# Mutating a minibinder against bacterial single-stranded DNA-binding protein

Target, bacterial single-stranded DNA-binding protein: MVNSVILVGRAGRDPEMRYFESGRVKTTFSLAVNRPTKEKETDWFDIEIWGRQAEIAGEYVRKGSLIGVEGRLDFNRWTDDGGNKNVKPIVHAQNLRLLGSKRDNAGESFDSDFR

Starting minibinder: PSPAEQDAQLIMRVYDAFDAELERDPGASEAALMAILERLLREAGYTSRRRIRRIRRMMRRIARKMIARQ

Predicted complex (target, then binder):
Amino acid sequence: MVNSVILVGRAGRDPEMRYFESGRVKTTFSLAVNRPTKEKETDWFDIEIWGRQAEIAGEYVRKGSLIGVEGRLDFNRWTDDGGNKNVKPIVHAQNLRLLGSKRDNAGESFDSDFR
Amino acid sequence: PSPAEQDAQLIMRVYDAFDAELERDPGASEAALMAILERLLREAGYTSRRRIRRIRRMMRRIARKMIARQ
């Protein structure tokens, strides 16, 4: 059985970190992936990651960060107050690749003022 | 690997070293953890002051969070 997703894109907003009573850490963010079409459409993926990579992502990822994601496609499912069944795709990241950008450095960067 | 990938690999190694140190010594100080970072940066041959300062800032925040949840 295979469930594998590989995405490269830019974070659409700063990540949200949550700490749970179990001691588990989760980081979530949206990832914009451009389609290679004439319309230049963007697909948006909701990314969820847990554990040490969640903590690193929460500190590293900012709006505009170039991020590679390897993981699996999951589905959150629920029934709302009207009895409607809902499904939301979530990419459960198993690995992040922090591909870096000059923007990450510039966004921090009274340090670069001394170069 | 790109400089960003190199930094990510180092950051993950430092995180694991912090976690291991806090398992051995739950009372370890921020200074003790940051000394581990400095050793790993030196061993990996980092020389860029900009990259080092960014990694220090990030790992200090992470170290403080790790200590706080002891």

All structures and binding changes here are computed predictions, not laboratory observations.

## Binder helices 1 and 3

With p.Glu5Ala, p.Ile11Leu, p.Arg57His and p.Arg61Phe in place, the binder is predicted to underperform the starting design. Neither sequence docks convincingly, so there are no contacts to explain the difference. The starting design stays.

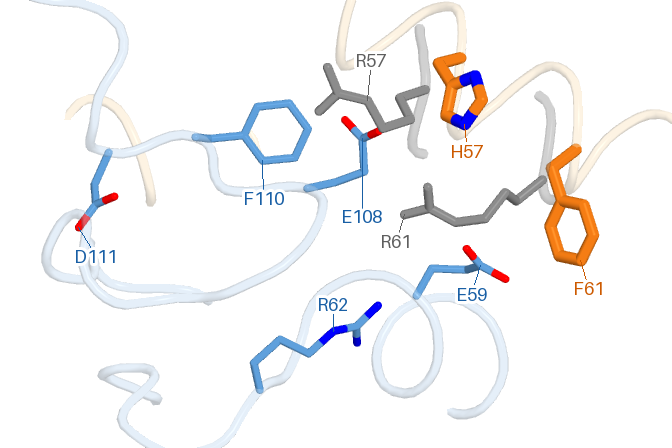
Binder p.Arg61Phe and p.Arg57His with target Glu59, Arg62 and Phe110; old side chains are gray, new ones orange and target residues blue. These views use one predicted model apiece and draw its polar contacts as dashes; the description keeps to bonds found in a majority of the models.

Once p.Tyr15Phe and p.Lys65Arg are introduced, the predicted interaction strengthens greatly, and a defined binding mode appears. Phe15 on helix 1 rests against target Arg52 and Glu55, while Arg65 on helix 3 lies against target Tyr19 and forms a salt bridge with Glu55. Phenylalanine may suit the carbon stems of charged side chains, and arginine's flat guanidinium can engage a ring and a carboxylate together. Their effects can't be separated; both carry forward as the best design so far.

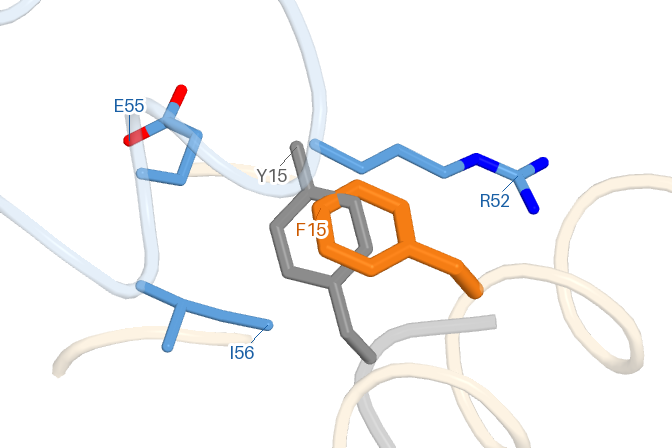
Binder p.Tyr15Phe with target Arg52, Glu55 and Ile56.

Checked in silico, p.Ala4Met with p.Arg65Tyr looks like a major downgrade. The mutant has no reliable placement and is dropped. Binder Ala4 fits against target Tyr60 and Leu98, where methionine may be too long, and tyrosine at 65 cannot replace the salt bridge to target Glu55.

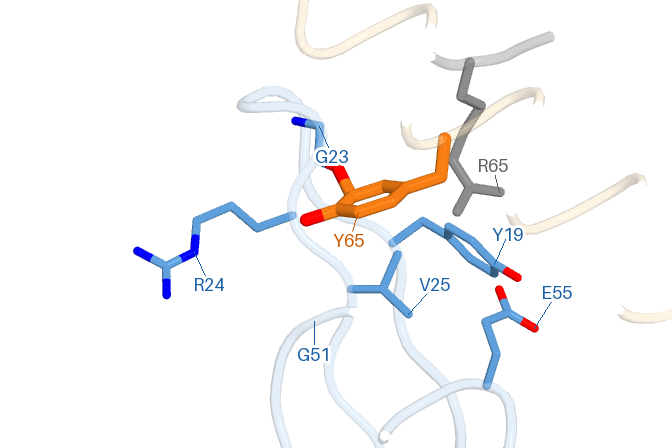
Binder p.Arg65Tyr with target Tyr19, Arg24 and Glu55.

## Around the target helix and the Leu98 strand

With p.Ala8Asp, p.Asp19Glu, p.Arg50Lys and p.Arg69His, the binder is predicted to fall far below the best design so far. Before mutation, Ala8 touches target Ile56, Asp19 pairs with target Arg52, Arg69 hydrogen-bonds to the target Ser22 backbone, and Arg50 has no lasting partner. Afterward, docking is uncertain. I suspect the new charge beside hydrophobic Ile56, though this mutant doesn't isolate it.

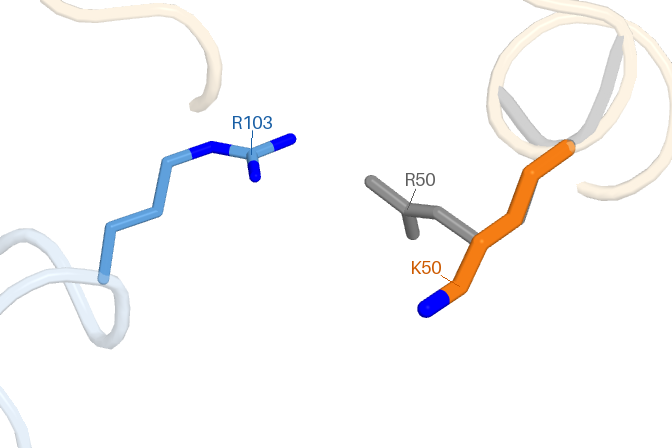
Binder p.Arg50Lys, overlaid on the earlier pose, with target Arg103.

Once p.Ala4Ser, p.Glu5Leu, p.Asp16Ala and p.Ile62Thr go in, modelled binding weakens sharply and no clear pose remains. Binder Glu5 normally lies along target Arg97 and Leu98, hydrogen-bonding to the latter's backbone, while Asp16 pairs with target Arg52. Their replacements lack those polar groups. Meanwhile, hydroxyls arrive where Ala4 meets target Tyr60 and Leu98 and where Ile62 meets target Glu55. Any of these could contribute.

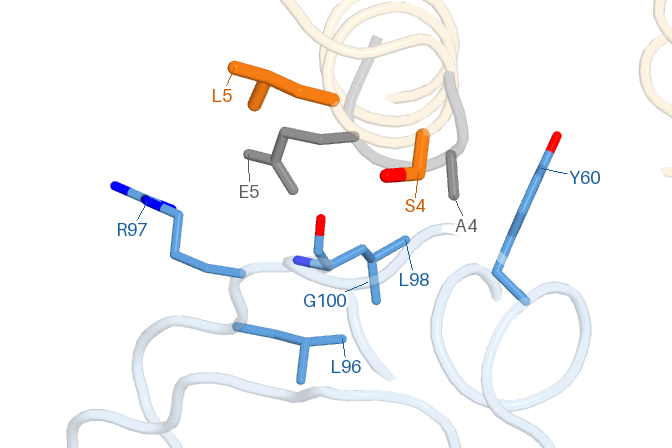
Binder p.Glu5Leu and p.Ala4Ser, overlaid on the earlier pose, with target Tyr60, Arg97 and Leu98.

In silico, p.Glu5Ile plus p.Arg54Ile looks like a big step down, with no dependable complex. Binder Arg54 lies across target Glu59 and Tyr60 and pairs with the glutamate. Isoleucine is shorter and uncharged, so it probably replaces neither that interaction nor Glu5's hold on the target strand.

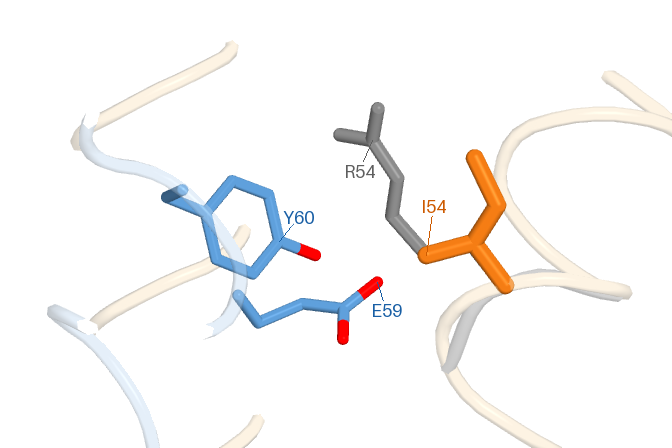
Binder p.Arg54Ile, overlaid on the earlier pose, with target Glu59 and Tyr60.

With p.Ala4Met, p.Phe15Tyr, p.Arg61Leu and p.Arg65Tyr in place, the binder is expected to trail the best design so far badly. Its placement is again unresolved. The mutations at 4 and 65 already do that as a pair, so we learn little about restoring the hydroxyl at 15 or removing Arg61, which hydrogen-bonds to target Tyr19 and pairs with Glu55.

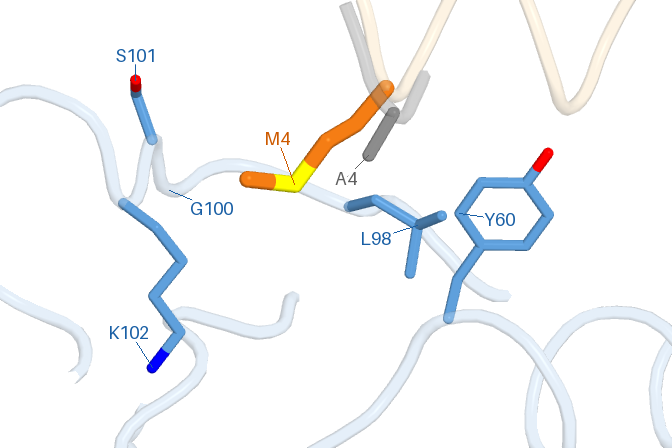
Binder p.Ala4Met, overlaid on the earlier pose, with target Tyr60, Leu98 and Gly100.

## Target Ile56, Tyr60 and their neighbors

Once p.Ala8Val, p.Ile11Ala, p.Asp19Glu and p.Met58Phe are introduced, the predicted interaction weakens, though the binder still docks. Val8 reaches beyond target Ile56 to Tyr60 and Leu98. Phe58 adds target Tyr60 to methionine's contacts with Glu55, Ile56 and Glu59, and Glu19 keeps the bridge to target Arg52.

However, Ile11 covers target Ile56 and Tyr60, whereas Ala11 only grazes Ile56. Binder Asp7 also loses its hydrogen bond to Tyr60, and Glu5 its packing against Leu98. Extra bulk nearby apparently doesn't compensate, and the mutant is dropped.

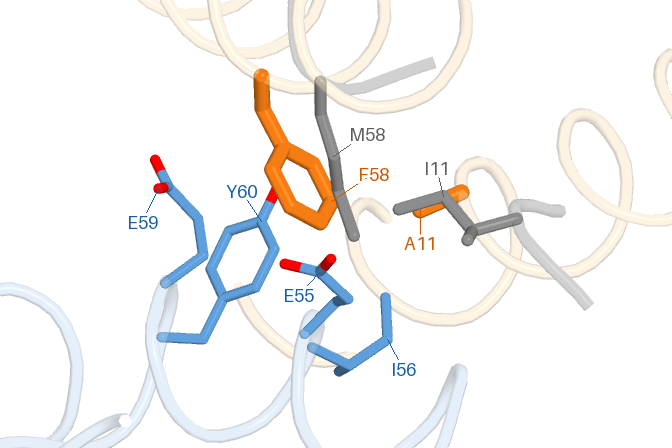
Binder p.Met58Phe and p.Ile11Ala with target Glu55, Ile56, Glu59 and Tyr60.

Checked computationally, p.Ile11Leu, p.Phe15Leu, p.Ile55Leu and p.Arg69Tyr look like a severe downgrade, leaving no trustworthy pose. Binder Ile55 only brushes target Tyr60, but Ile11 and Phe15 sit directly on the target helix. Reshaping that surface may hurt, as may placing a bulky ring where Arg69 bonds to the target Ser22 backbone.

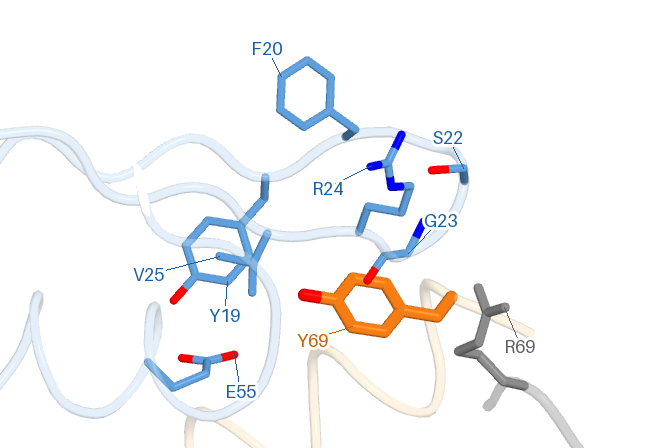
Binder p.Arg69Tyr, overlaid on the earlier pose, with target Tyr19, Phe20 and Ser22.

With p.Asp7Glu and p.Ala8Glu, the binder is predicted to do far worse than the best design so far, and its docking becomes unclear. Asp7 touches and hydrogen-bonds to target Tyr60, a geometry that an extra methylene could spoil. Glu8, like Asp8 earlier, puts a charge at a position facing target Ile56.

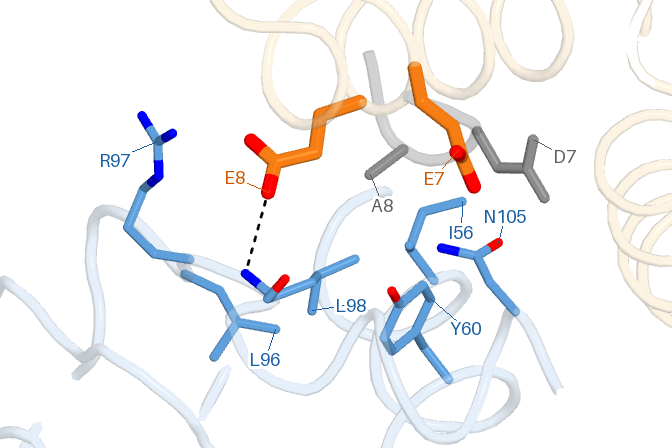
Binder p.Ala8Glu and p.Asp7Glu with target Ile56, Tyr60 and Leu98.

Once p.Met12Tyr and p.Arg61Leu go in, computed binding drops steeply, with no settled arrangement. Flexible Met12 fits against target Arg52 and Ile56, where a rigid ring may not. Leucine at 61 also cannot reproduce arginine's polar links to target Tyr19 and Glu55.

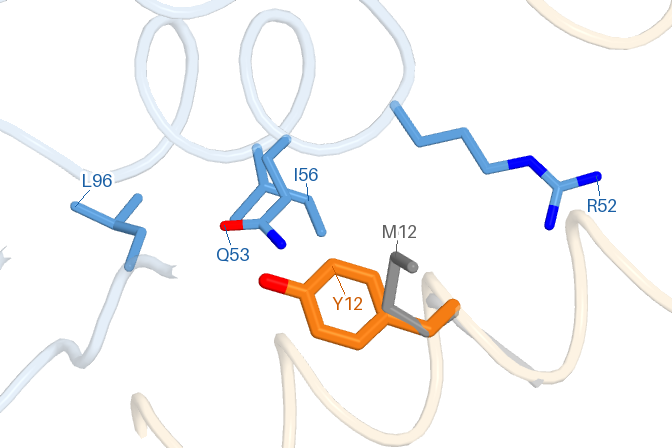
Binder p.Met12Tyr, overlaid on the earlier pose, with target Arg52, Gln53 and Ile56.

## Around target Glu55 and Glu59

In silico, p.Glu5Gln with p.Arg54Phe looks like a large downgrade, and no convincing complex forms. Glutamine keeps Glu5's shape but removes its charge beside target Arg97. Phenylalanine could in principle lie against target Tyr60, but cannot pair with Glu59 as Arg54 does. Lost charge complementarity is a plausible cause.

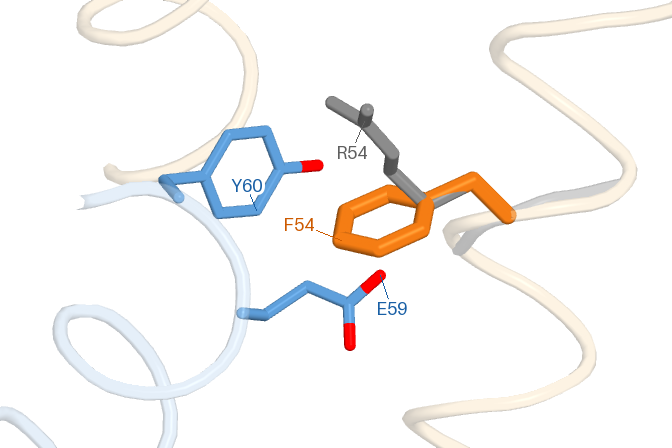
Binder p.Arg54Phe, overlaid on the earlier pose, with target Glu59 and Tyr60.

With p.Ile11Tyr and p.Arg61His in place, the binder is predicted to lag far behind the best design so far, without a reliable pose. Tyrosine may crowd Ile11's spot on target Ile56 and Tyr60. Histidine, shorter and mostly neutral, is unlikely to match Arg61 at target Tyr19 and Glu55.

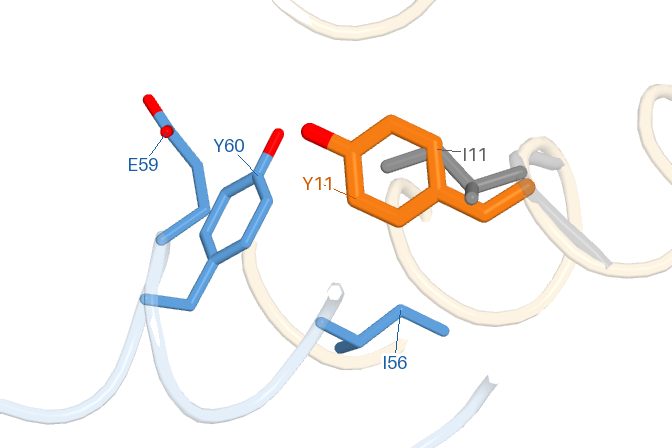
Binder p.Ile11Tyr, overlaid on the earlier pose, with target Ile56, Glu59 and Tyr60.

Once p.Asp19Glu, p.Arg50Ile, p.Arg57Gln and p.Arg61Val are introduced, the modelled interaction weakens greatly and loses its defined geometry. Binder Arg50 has no stable contact, Arg57 only skims target Glu59, and Glu19 can still reach target Arg52 in an earlier mutant. That points toward the loss of Arg61, or of helix 3's positive charge generally.

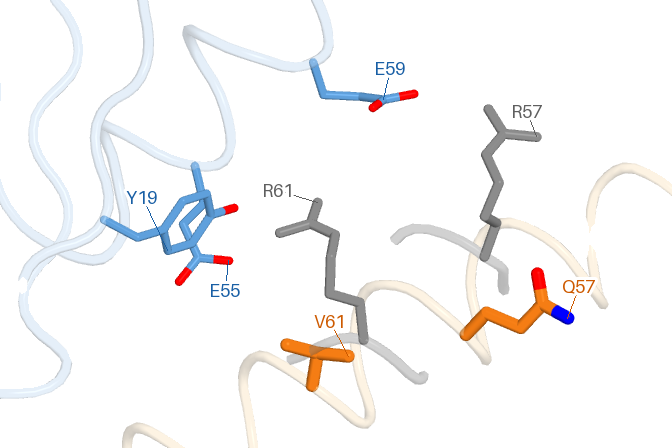
Binder p.Arg61Val and p.Arg57Gln with target Tyr19, Glu55 and Glu59.

Checked in silico, p.Ser2Asn, p.Ala8Val, p.Phe15Met and p.Arg24Ser look like a wash and aren't kept. Asn2 preserves the hydrogen bond to the target Leu98 backbone, Val8 still meets target Ile56, and position 24 remains without a steady partner. Met15 takes over the packing against target Arg52 and Glu55, adding a backbone hydrogen bond with Arg52. Binder Arg61 gains a bridge to target Glu59 while Ile11 loses Ile56, changes that may offset each other.

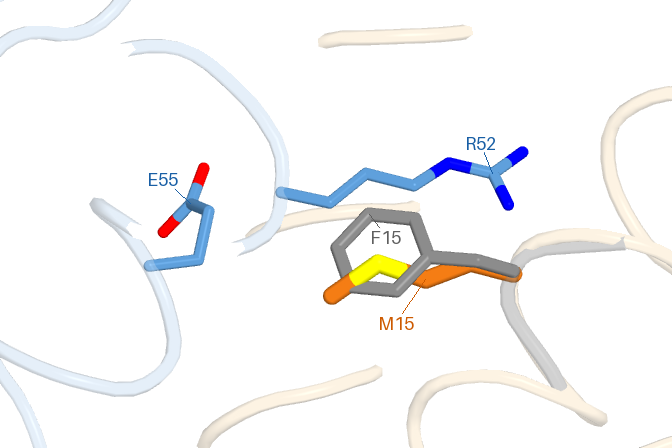
Binder p.Phe15Met with target Arg52 and Glu55, the old binder overlaid on the new pose.

With p.Ile11Leu, p.Asp19Glu, p.Met58Phe and p.Arg69Asn in place, the binder is predicted to outbind the best design so far, and all four carry forward. Leu11 retains target Ile56 and Tyr60, and Glu19 retains Arg52. Phe58 lies against target Glu55 and Glu59. Both position 58 and Ala8 give up target Ile56, which Phe15 now reaches. Asn69 loses the bond to target Ser22, while Arg65 gains one to target Tyr19.

Glu19 and Phe58 also occur in the poorer Ala11 mutant, so keeping bulk at 11 may matter, but no single mutation can take the credit.

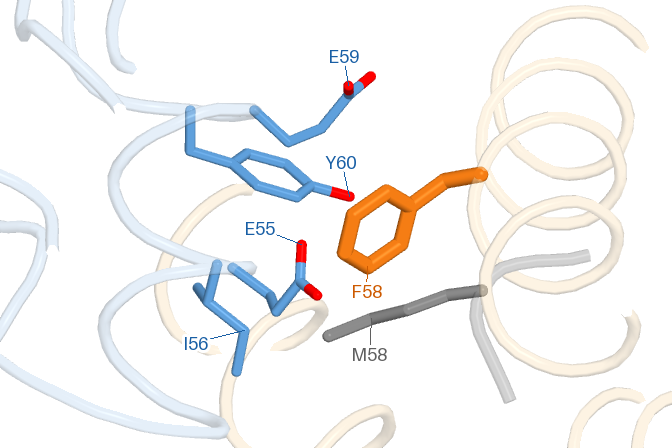
Binder p.Met58Phe with target Glu55, Ile56, Glu59 and Tyr60.

Once p.Thr47Lys and p.Arg65Glu are added to that design, predicted binding weakens sharply, docking becomes unreliable, and neither is kept. Loop residue Thr47 has no consistent target contact, making position 65 the likelier cause. Glutamate gives up arginine's fit against target Tyr19 and would be expected to repel Glu55.

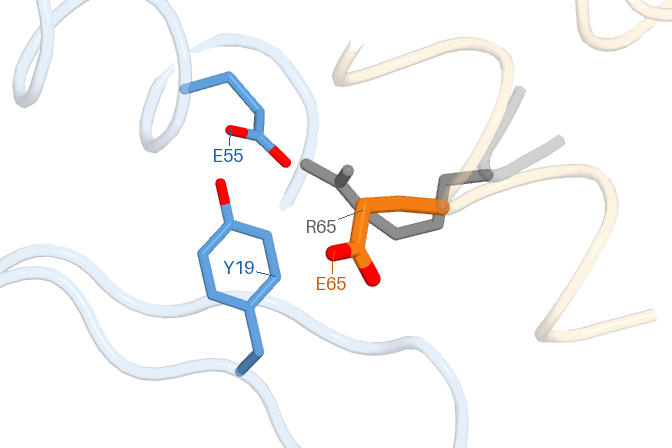
Binder p.Arg65Glu with target Tyr19 and Glu55.

## The interface as a whole

The best design overall: PSPAEQDAQLLMRVFDAFEAELERDPGASEAALMAILERLLREAGYTSRRRIRRIRRFMRRIARRMIANQ

It carries p.Ile11Leu, p.Tyr15Phe, p.Asp19Glu, p.Met58Phe, p.Lys65Arg and p.Arg69Asn. It is predicted to be far better than the start, with a confidently modelled interface.

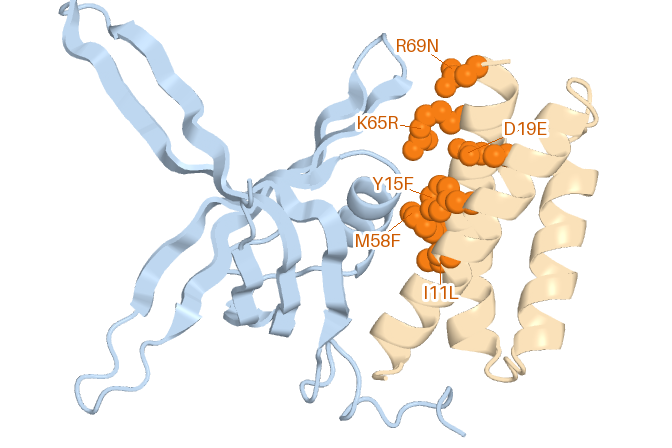
The final complex, with the target pale blue, the binder pale orange and side chains that differ from the start as orange spheres.

The predictions favor a nonpolar center over the target helix: leucine or isoleucine at binder position 11 against target Ile56 and Tyr60, methionine at 12, phenylalanine or methionine at 15 and 58, and isoleucine at 62.

Around it, they favor complementary charges. Acidic residues at binder positions 16 and 19 meet target Arg52. In the final complex, binder Arg54 and Arg61 pair with target Glu59, Arg50 with Asp111, and Arg65 with Glu55 while also engaging Tyr19. Near the binder's N-terminus, Ser2 and Glu5 hydrogen-bond to the target Leu98 backbone, Asp7 bonds to target Tyr60, and small Ala4 fits against both target residues.

Since every mutant combines mutations, the things to avoid are inferences. The predictions disfavor acidic residues at binder position 8, alanine or tyrosine at 11, tyrosine at 15, replacing Ala4 or Glu5, and removing the arginines at 54, 61 or 65.